Sequence edits in a nanobody directed at a bacterial nucleotidyltransferase

The target is a bacterial nucleotidyltransferase, with the sequence: MKLDLSSFERALAALDRGLVRAAGAPGDEELRDACIQRFEFTFELAWKMLKRRLESDLPNPQEVDTMSYRGLIRTGAEQGLIDNVSAWFVYRDKRNLTSHTYDAAKAQEVFGVLADFARDARTLLQRLTQRGASDA

The starting nanobody, numbered sequentially along the chain, is: QVQLVESGGGLVQAGGSLRLSCAASGFSSSGYVTAWYRQAPGKEREWVAAIGNDGSDTKYADSVKGRFTISRDNAKNTVYLQMNSLKPEDTAVYYCYVTTHNQYWGQGTQVTVSA

Folding the sequences together gives this model.
């Protein structure tokens, strides 16, 4: 089964462009907030695509379907899709903070992980793409 | 722990070229969004160029567009700034900049362009 990664790829590309712009404008709160919003979308797409890949690859898709986020990330690591489990737990914690980023300190806390997240999400996208190529 | 080390600065005549390097160490992995800034004597530090973590996204200040090229080699965790057609106005200390949960600056490398 071929997994459609196009939304994940587009969201990640938009996040990457935002981070490049923000690197040229430190302290621009509007650029920071735009990057946080793009992180929200990209994070949601990343773990959903991981979940769908695991449902396709593993013998019991119903077991994957009921996994917690932490279970999903650990299983992704067992399958060679995720390298750093603890980082992906941090990304979820920061995703949960995004409803509080009207507070500048919280916004900066979330923003501070976005470059790391974008890199790890790119690795995941590449691995998901490679697994999709073998589906042929 | 985290270090950014710039190199490649020097004295060059107008119209000449230099290539700056920014070597990064102490980050958890390769491929960080990186920018070059510069500061001329008596002026504010100004942005020059930025590159995304995989090198596919780049952006330049208007004053250097078409003359400077930013690139990266993630195997070496190094970002480059190729500076062509240099002008005396490009004379400055050039700084490498990475932002993650903190802001990291290198020590700077001097570029001097003589008329």
């Amino acid at each position: 089964m071929k997994l459609d990664l196009s939304s994940f790829e587009r969201a990640l590309a938009a996040l990457d462009r935002g981070l490049v712009r923000a690197a040229g404008a430190p302290g621009d709160e509007e650029l920071r907030d735009a990057c946080i919003q793009r992180f929200e979308f990209t994070f949601e797409l990343a773990w959903k695509m991981l979940k769908r890949r695991l449902e396709s690859d593993l013998p019991n898709p119903q077991e994957v379907d009921t996994m917690s986020y932490r279970g999903l990330i650990r299983t992704g690591a067992e399958q060679g899709l995720i390298d750093n489990v603890s980082a992906w737990f941090v990304y979820r914690d920061k995703r949960n903070l995004t409803s509080h980023t009207y507070d500048a300190a919280k916004a900066q806390e979330v923003f501070g992980v976005l470059a790391d997240f974008a890199r790890d999400a790119r690795t995941l996208l590449q691995r998901l793409t490679q697994r999709g190529a073998s589906d042929a | 722990q985290v270090q950014l080390v710039e190199s490649g600065g020097g004295l060059v005549q107008a119209g000449g070229s230099l290539r700056l390097s920014c070597a990064a160490s102490g980050f958890s992995s390769s491929g960080y969004v990186t920018a070059w800034y510069r500061q001329a004597p008596g002026k504010e530090r100004e942005w020059v160029a930025a590159i995304g973590n995989d090198g596919s996204d780049t952006k330049y200040a208007d004053s250097v567009k078409g003359r400077f090229t930013i690139s990266r080699d993630n195997a070496k965790n190094t970002v480059y700034l190729q500076m062509n057609s240099l002008k005396p106005e490009d004379t400055a200390v050039y700084y490498c900049y990475v932002t993650t949960h903190n802001q990291y600056w290198g020590q700077g490398t001097q570029v001097t362009v003589s008329a």

All structures described here, and all gains, losses and ties in binding, come from computation rather than measurement.

The first mutant has valine in place of Tyr97, a CDR3 residue that rests against target Ala23 and Pro26. Against the target, this form is predicted to perform worse than the starting design, which stays as the parent sequence. The model cannot place the mutant reliably, probably because a short, branched valine does not fill the space that the aromatic ring occupies.

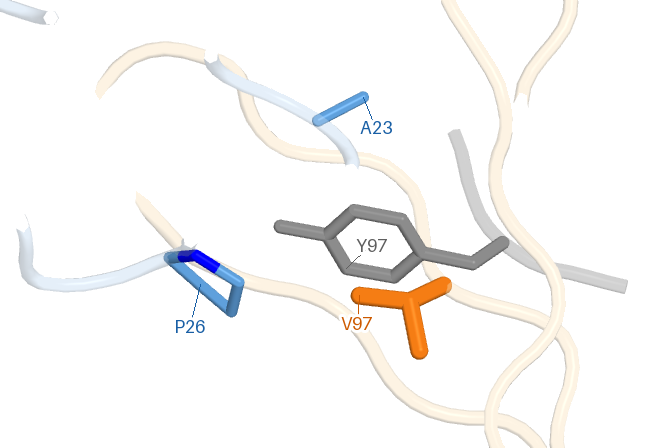
Valine (orange) in place of Tyr97 (gray), with target Ala23 and Pro26 (blue). Dashes in these pictures mark polar contacts in a single prediction; a bond that most other predictions lack is treated as absent in the text.

The next mutant has asparagine in place of Tyr32 in CDR1, which only grazes target Ala115 and Asp116. The predicted effect on binding is unfavorable, and the edit is dropped. No dependable binding geometry emerges. So faint a contact hardly explains the loss, although the ring may help to shape CDR1.

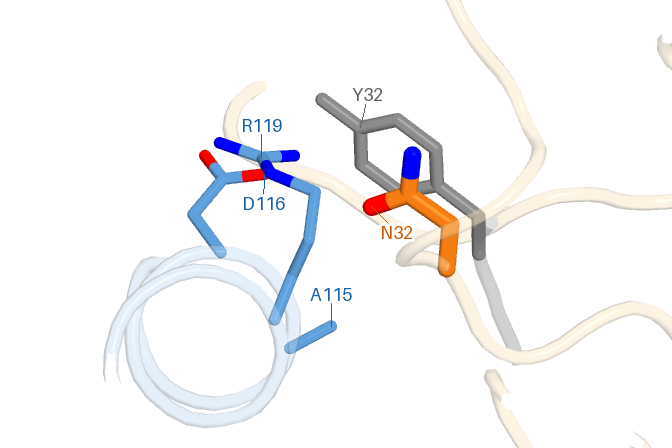
Asparagine in place of Tyr32, with target Ala115, Asp116 and Arg119.

Lysine in place of His101 alters a CDR3 residue in marginal contact with target Gly112. Introducing it increases the predicted affinity, and this mutant becomes the parent sequence. The backbone of Lys101 forms a hydrogen bond with the backbone of Gly112. The side chain takes no part in that bond, so lysine may act by letting the loop settle against the target helix.

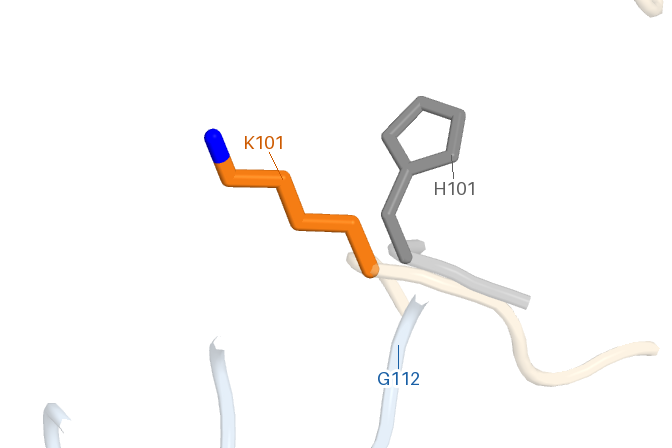
Lysine in place of His101, with target Gly112.

In CDR2, threonine in place of Asp57 replaces a carboxylate lying close to that of target Asp16. According to the structural model, the edit increases binding, and it is carried forward. Thr57 packs against target Arg17 and Val20. The gain likely comes from relieving repulsion between negative charges and offering a methyl group to the nonpolar valine.

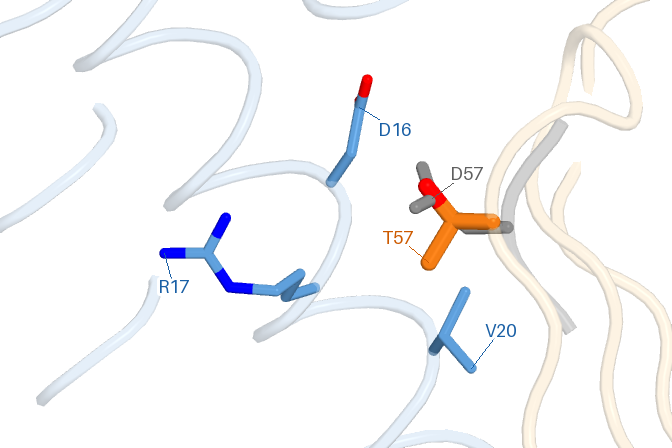
Threonine in place of Asp57, with target Asp16, Arg17 and Val20.

A double mutant carries aspartate in place of Lys59, a CDR2 residue lying against target Arg21, and tryptophan in place of Tyr97, which covers target Ala23 and Pro26. It is predicted to perform far worse than the parent sequence and is discarded. Asp59 only brushes target Val20 and Arg21, Trp97 keeps Ala23 but loses Pro26, and binder Ser29 loses its hydrogen bond to target Arg119. Aspartate may be too short to pair with Arg21, or the larger ring may displace the binder; the two effects cannot be separated.

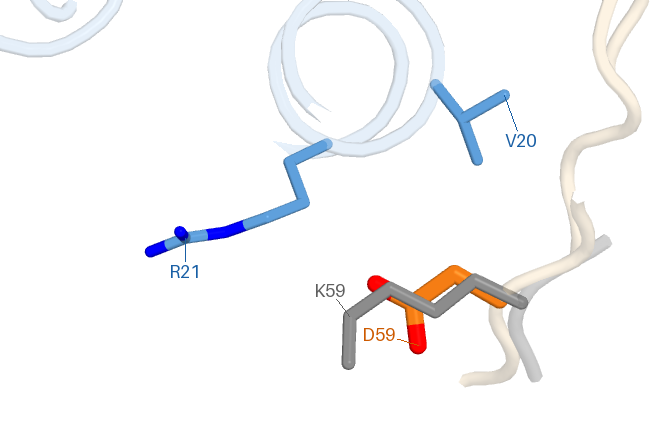
Aspartate in place of Lys59, with target Val20 and Arg21.

Another mutant combines glycine in place of Lys59, the neighbor of target Arg21, with isoleucine in place of Thr100, a CDR3 residue that skims target Gly112. The computed verdict is unfavorable, and neither edit is kept. Gly59 has only a faint contact with target Val20, Ile100 lightly meets Gly112, Ala115 and Asp116, and the bond from binder Ser29 to Arg119 is again lost. Either the missing lysine packing or the added bulk in CDR3 could be responsible.

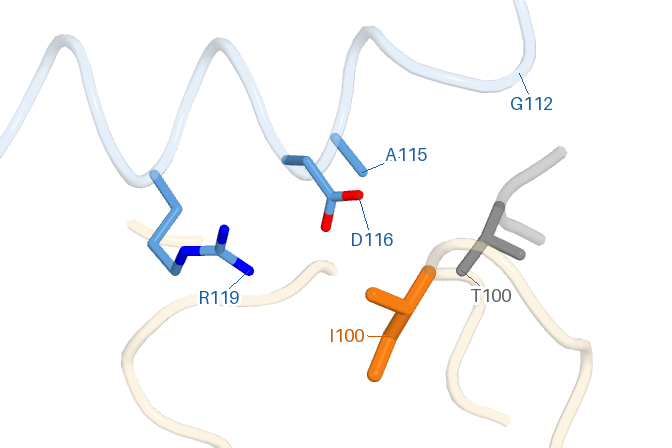
Isoleucine in place of Thr100, with target Gly112, Ala115, Asp116 and Arg119.

Isoleucine in place of Gln103 changes a CDR3 residue with no persistent target contact. The edit decreases the predicted affinity and is not retained. Isoleucine does not engage the target either, so the contacts leave this result unexplained.

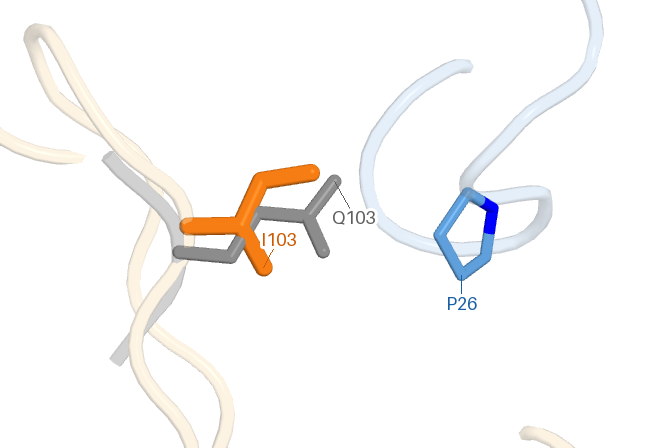
Isoleucine in place of Gln103, with target Pro26.

The next mutant has alanine in place of Gly31 in CDR1 and valine in place of Asn53 in CDR2. Gly31 sits loosely by target Ala115, Asp116 and Arg119, while Asn53 hydrogen-bonds to the Ala115 backbone and leans on Arg119. In the model, the pair increases binding, and both edits enter the parent sequence. Ala31 now packs against the residues that glycine only approached, Val53 lies against Ala115 and Arg119, and binder Thr57 gains contact with target Asp16. Small nonpolar groups plausibly suit the alanine and the aliphatic stem of the arginine well enough to offset the lost hydrogen bond, though neither edit can be credited alone.

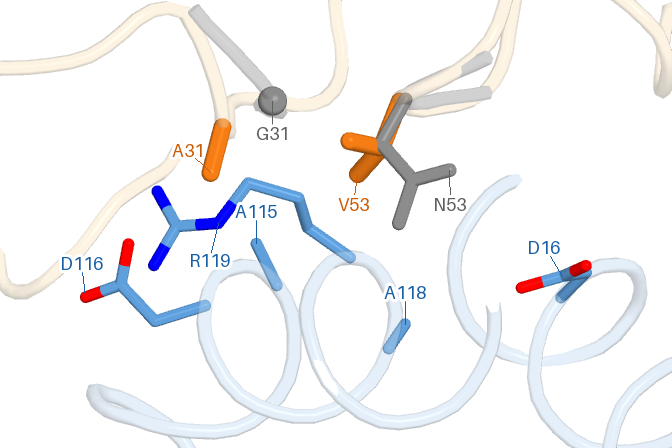
Alanine in place of Gly31 and valine in place of Asn53, with target Asp16, Ala115, Asp116 and Arg119.

Isoleucine in place of Val33 is then paired with asparagine in place of Gly52. Val33 in CDR1 rests on target Leu19, and Gly52 in CDR2 just reaches target Val20. This form is predicted to perform about on a par with the parent sequence, which is retained. Ile33 stays on Leu19, and Asn52 forms a hydrogen bond to target Asp16. The new bond brings no evident net benefit here, perhaps because both polar groups must give up water to form it.

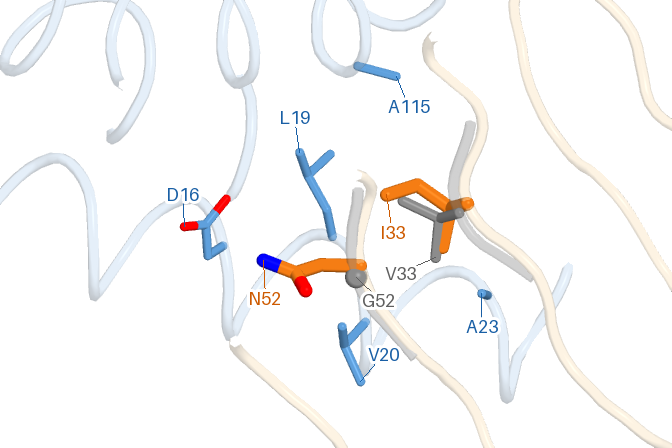
Isoleucine in place of Val33 and asparagine in place of Gly52, with target Asp16, Leu19, Val20 and Ala23.

A single mutant isolates isoleucine in place of Val33, next to target Leu19. The predicted effect is essentially neutral, and valine stays. Ile33 reaches target Ala23 as well as Leu19, which suggests that this nonpolar patch has room for an extra carbon but gains little from it.

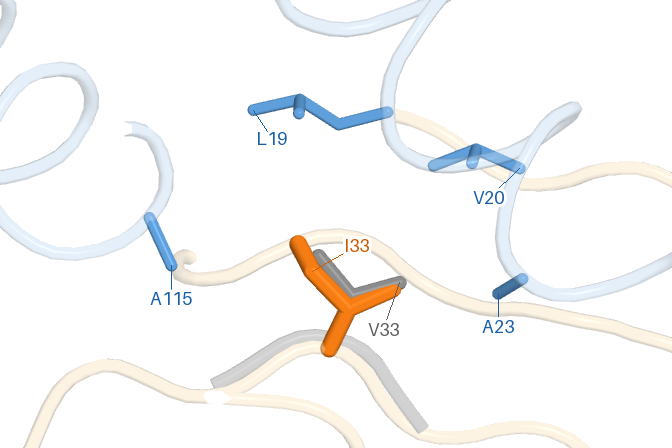
Isoleucine in place of Val33, with target Leu19, Val20, Ala23 and Ala115.

Asparagine in place of Gly52 returns, now with alanine in place of Thr100. The old residues make only glancing contact with target Val20 and Gly112, respectively. Introducing the pair increases the predicted affinity, and both edits are carried forward. Asn52 again bonds to target Asp16, while Ala100 remains at the fringe of Gly112. Binder Ser29 gains a backbone hydrogen bond to target Arg119, and binder Ala31 exchanges its packing on target Asp116 for a backbone hydrogen bond. Since Asn52 gave no gain alongside Ile33, the benefit may come from the smaller residue at position 100, or from both edits together reseating CDR1.

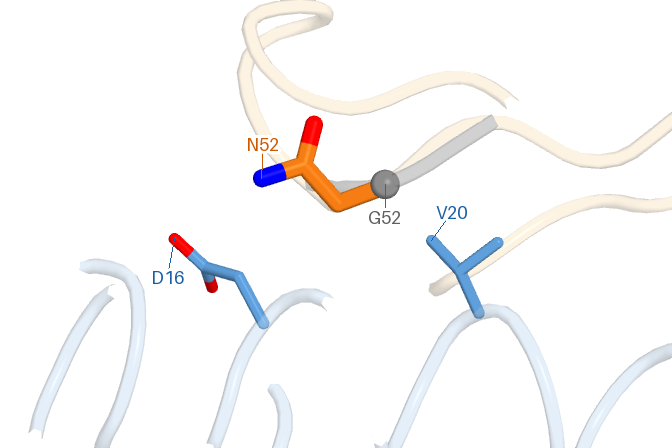
Asparagine in place of Gly52, with target Asp16 and Val20.

The following mutant has methionine in place of Lys101, which in the current parent sequence lightly touches target Gln108 and Gly112. According to the model, the edit greatly decreases binding, and lysine is kept. Met101 grazes only Gly112, and the CDR1 contacts rearrange. Ser29 and Ala31 lose their backbone hydrogen bonds, Ala31 shifts its packing from target Ala115 to Asp116, and Ser29 makes other hydrogen bonds to Asp116 and Arg119. Methionine is similar in length to lysine, so the positive charge may be what matters, although no salt bridge is seen.

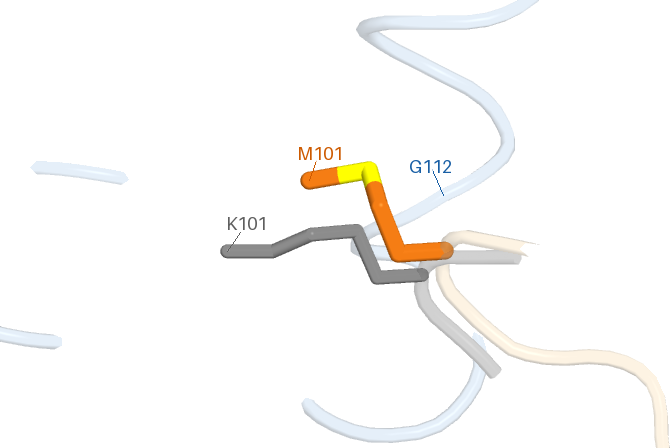
Methionine in place of Lys101, with target Gly112.

Asparagine in place of Tyr32 is examined again in the current parent sequence, where the tyrosine just meets target Ala115. The mutant is predicted to perform worse and is set aside. Asn32 has no lasting target contact. The backbone hydrogen bonds of binder Ser29 and Ala31 disappear, as does the packing of Ala31 on Ala115, though Ser29 gains a bond to target Asp116. These changes fit the idea that the ring holds its CDR1 neighbors in position.

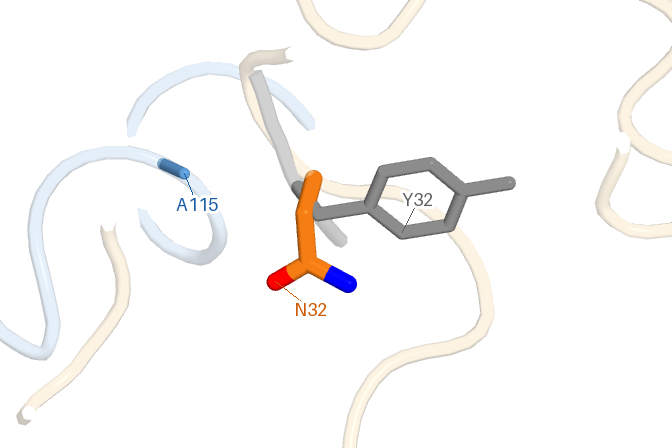
Asparagine in place of Tyr32, with target Ala115.

Another double mutant has tyrosine in place of Asn52, the hydrogen-bond partner of target Asp16, and phenylalanine in place of Tyr97, which lies on target Ala23 and Pro26. The computed verdict is strongly unfavorable, and both edits are dropped. The model finds no reliable arrangement for the complex. A large ring may not fit where glycine and asparagine do, but loss of the Tyr97 hydroxyl could also contribute.

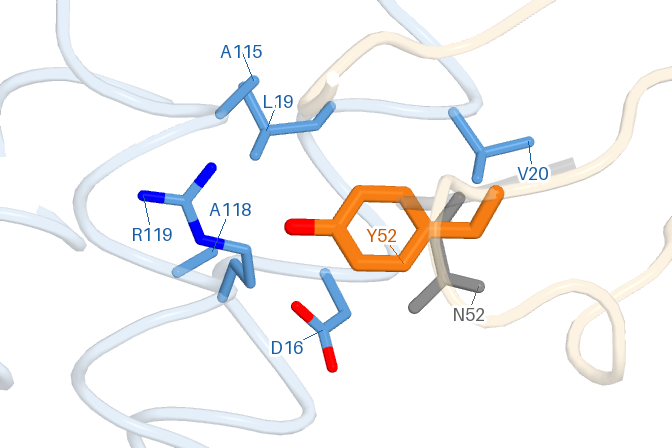
Tyrosine in place of Asn52, with target Asp16, Leu19, Val20, Ala115 and Arg119.

Threonine in place of Asp54, a CDR2 residue at the edge of target Arg122, is combined with tryptophan in place of Tyr97, over target Ala23 and Pro26. These edits sharply decrease the predicted affinity and are not kept. Both new residues keep the partners of the old ones, but framework Tyr37 no longer packs against target Gly24. Binder Ser29 and Ala31 also trade their backbone hydrogen bonds for other contacts with target Asp116 and Arg119. Both mutants containing Trp97 fare very poorly, which suggests crowding by the larger ring, although each carries a second edit.

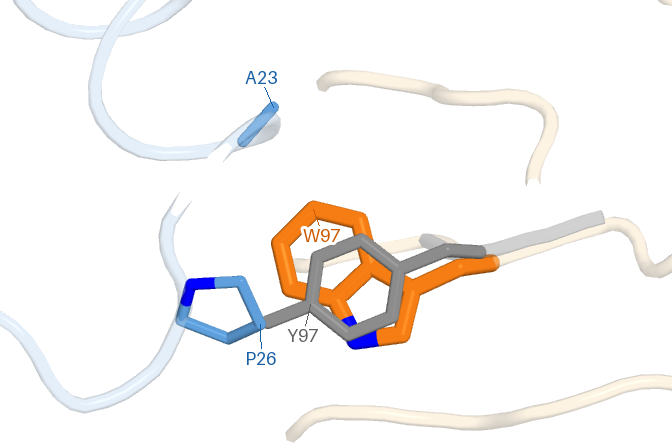
Tryptophan in place of Tyr97, with target Ala23 and Pro26.

Valine in place of Ile51 shortens a CDR2 residue that scarcely reaches target Val20. According to the model, binding is essentially unaffected, and isoleucine stays. Val51 makes the same faint contact, so the missing carbon probably contributes little to the interface.

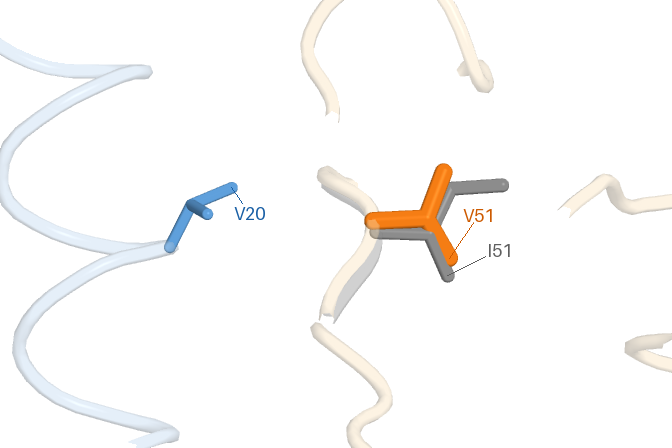
Valine in place of Ile51, with target Val20.

The best design overall carries Ala31, Asn52, Val53, Thr57, Ala100 and Lys101. It is predicted to bind far better than the starting nanobody, and its interface is modelled with confidence. Its sequence is: QVQLVESGGGLVQAGGSLRLSCAASGFSSSAYVTAWYRQAPGKEREWVAAINVDGSTTKYADSVKGRFTISRDNAKNTVYLQMNSLKPEDTAVYYCYVTAKNQYWGQGTQVTVSA

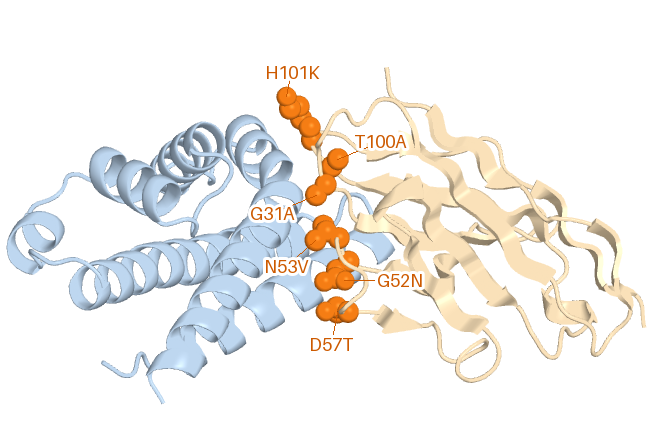
The final complex, with the target in pale blue, the binder in pale orange and the side chains that differ from the start as orange spheres.

The predictions favor a binder that covers two helical stretches of the target with mostly compact side chains. Along target Asp16 to Val20, they favor uncharged polar residues facing the aspartate: threonine at binder position 57 and, in company with Ala100, asparagine at 52. Binder Val33 covers target Leu19, while Ala50 and Lys59 meet Val20. Where that helix ends, binder Ala35 and the aromatic Tyr37, Trp47 and Tyr97 enclose target Ala23, Gly24 and Pro26, with Tyr37 hydrogen-bonding to the target backbone. Along target Gly112 to Arg119, the favored arrangement combines the small nonpolar pair Ala31 and Val53 with backbone hydrogen bonds at Ser29 and Ala31.

The predictions also favor keeping binder Tyr32, Lys101 and Gln103, despite their slight or absent contacts, and are indifferent between valine and isoleucine at positions 33 and 51. They argue against a negative charge at 57, a small side chain at 97 and methionine at 101. With less certainty, because the evidence comes from double mutants, they also disfavor shortening Lys59, placing bulky residues at 52 or 100, and exchanging Tyr97 for another aromatic residue.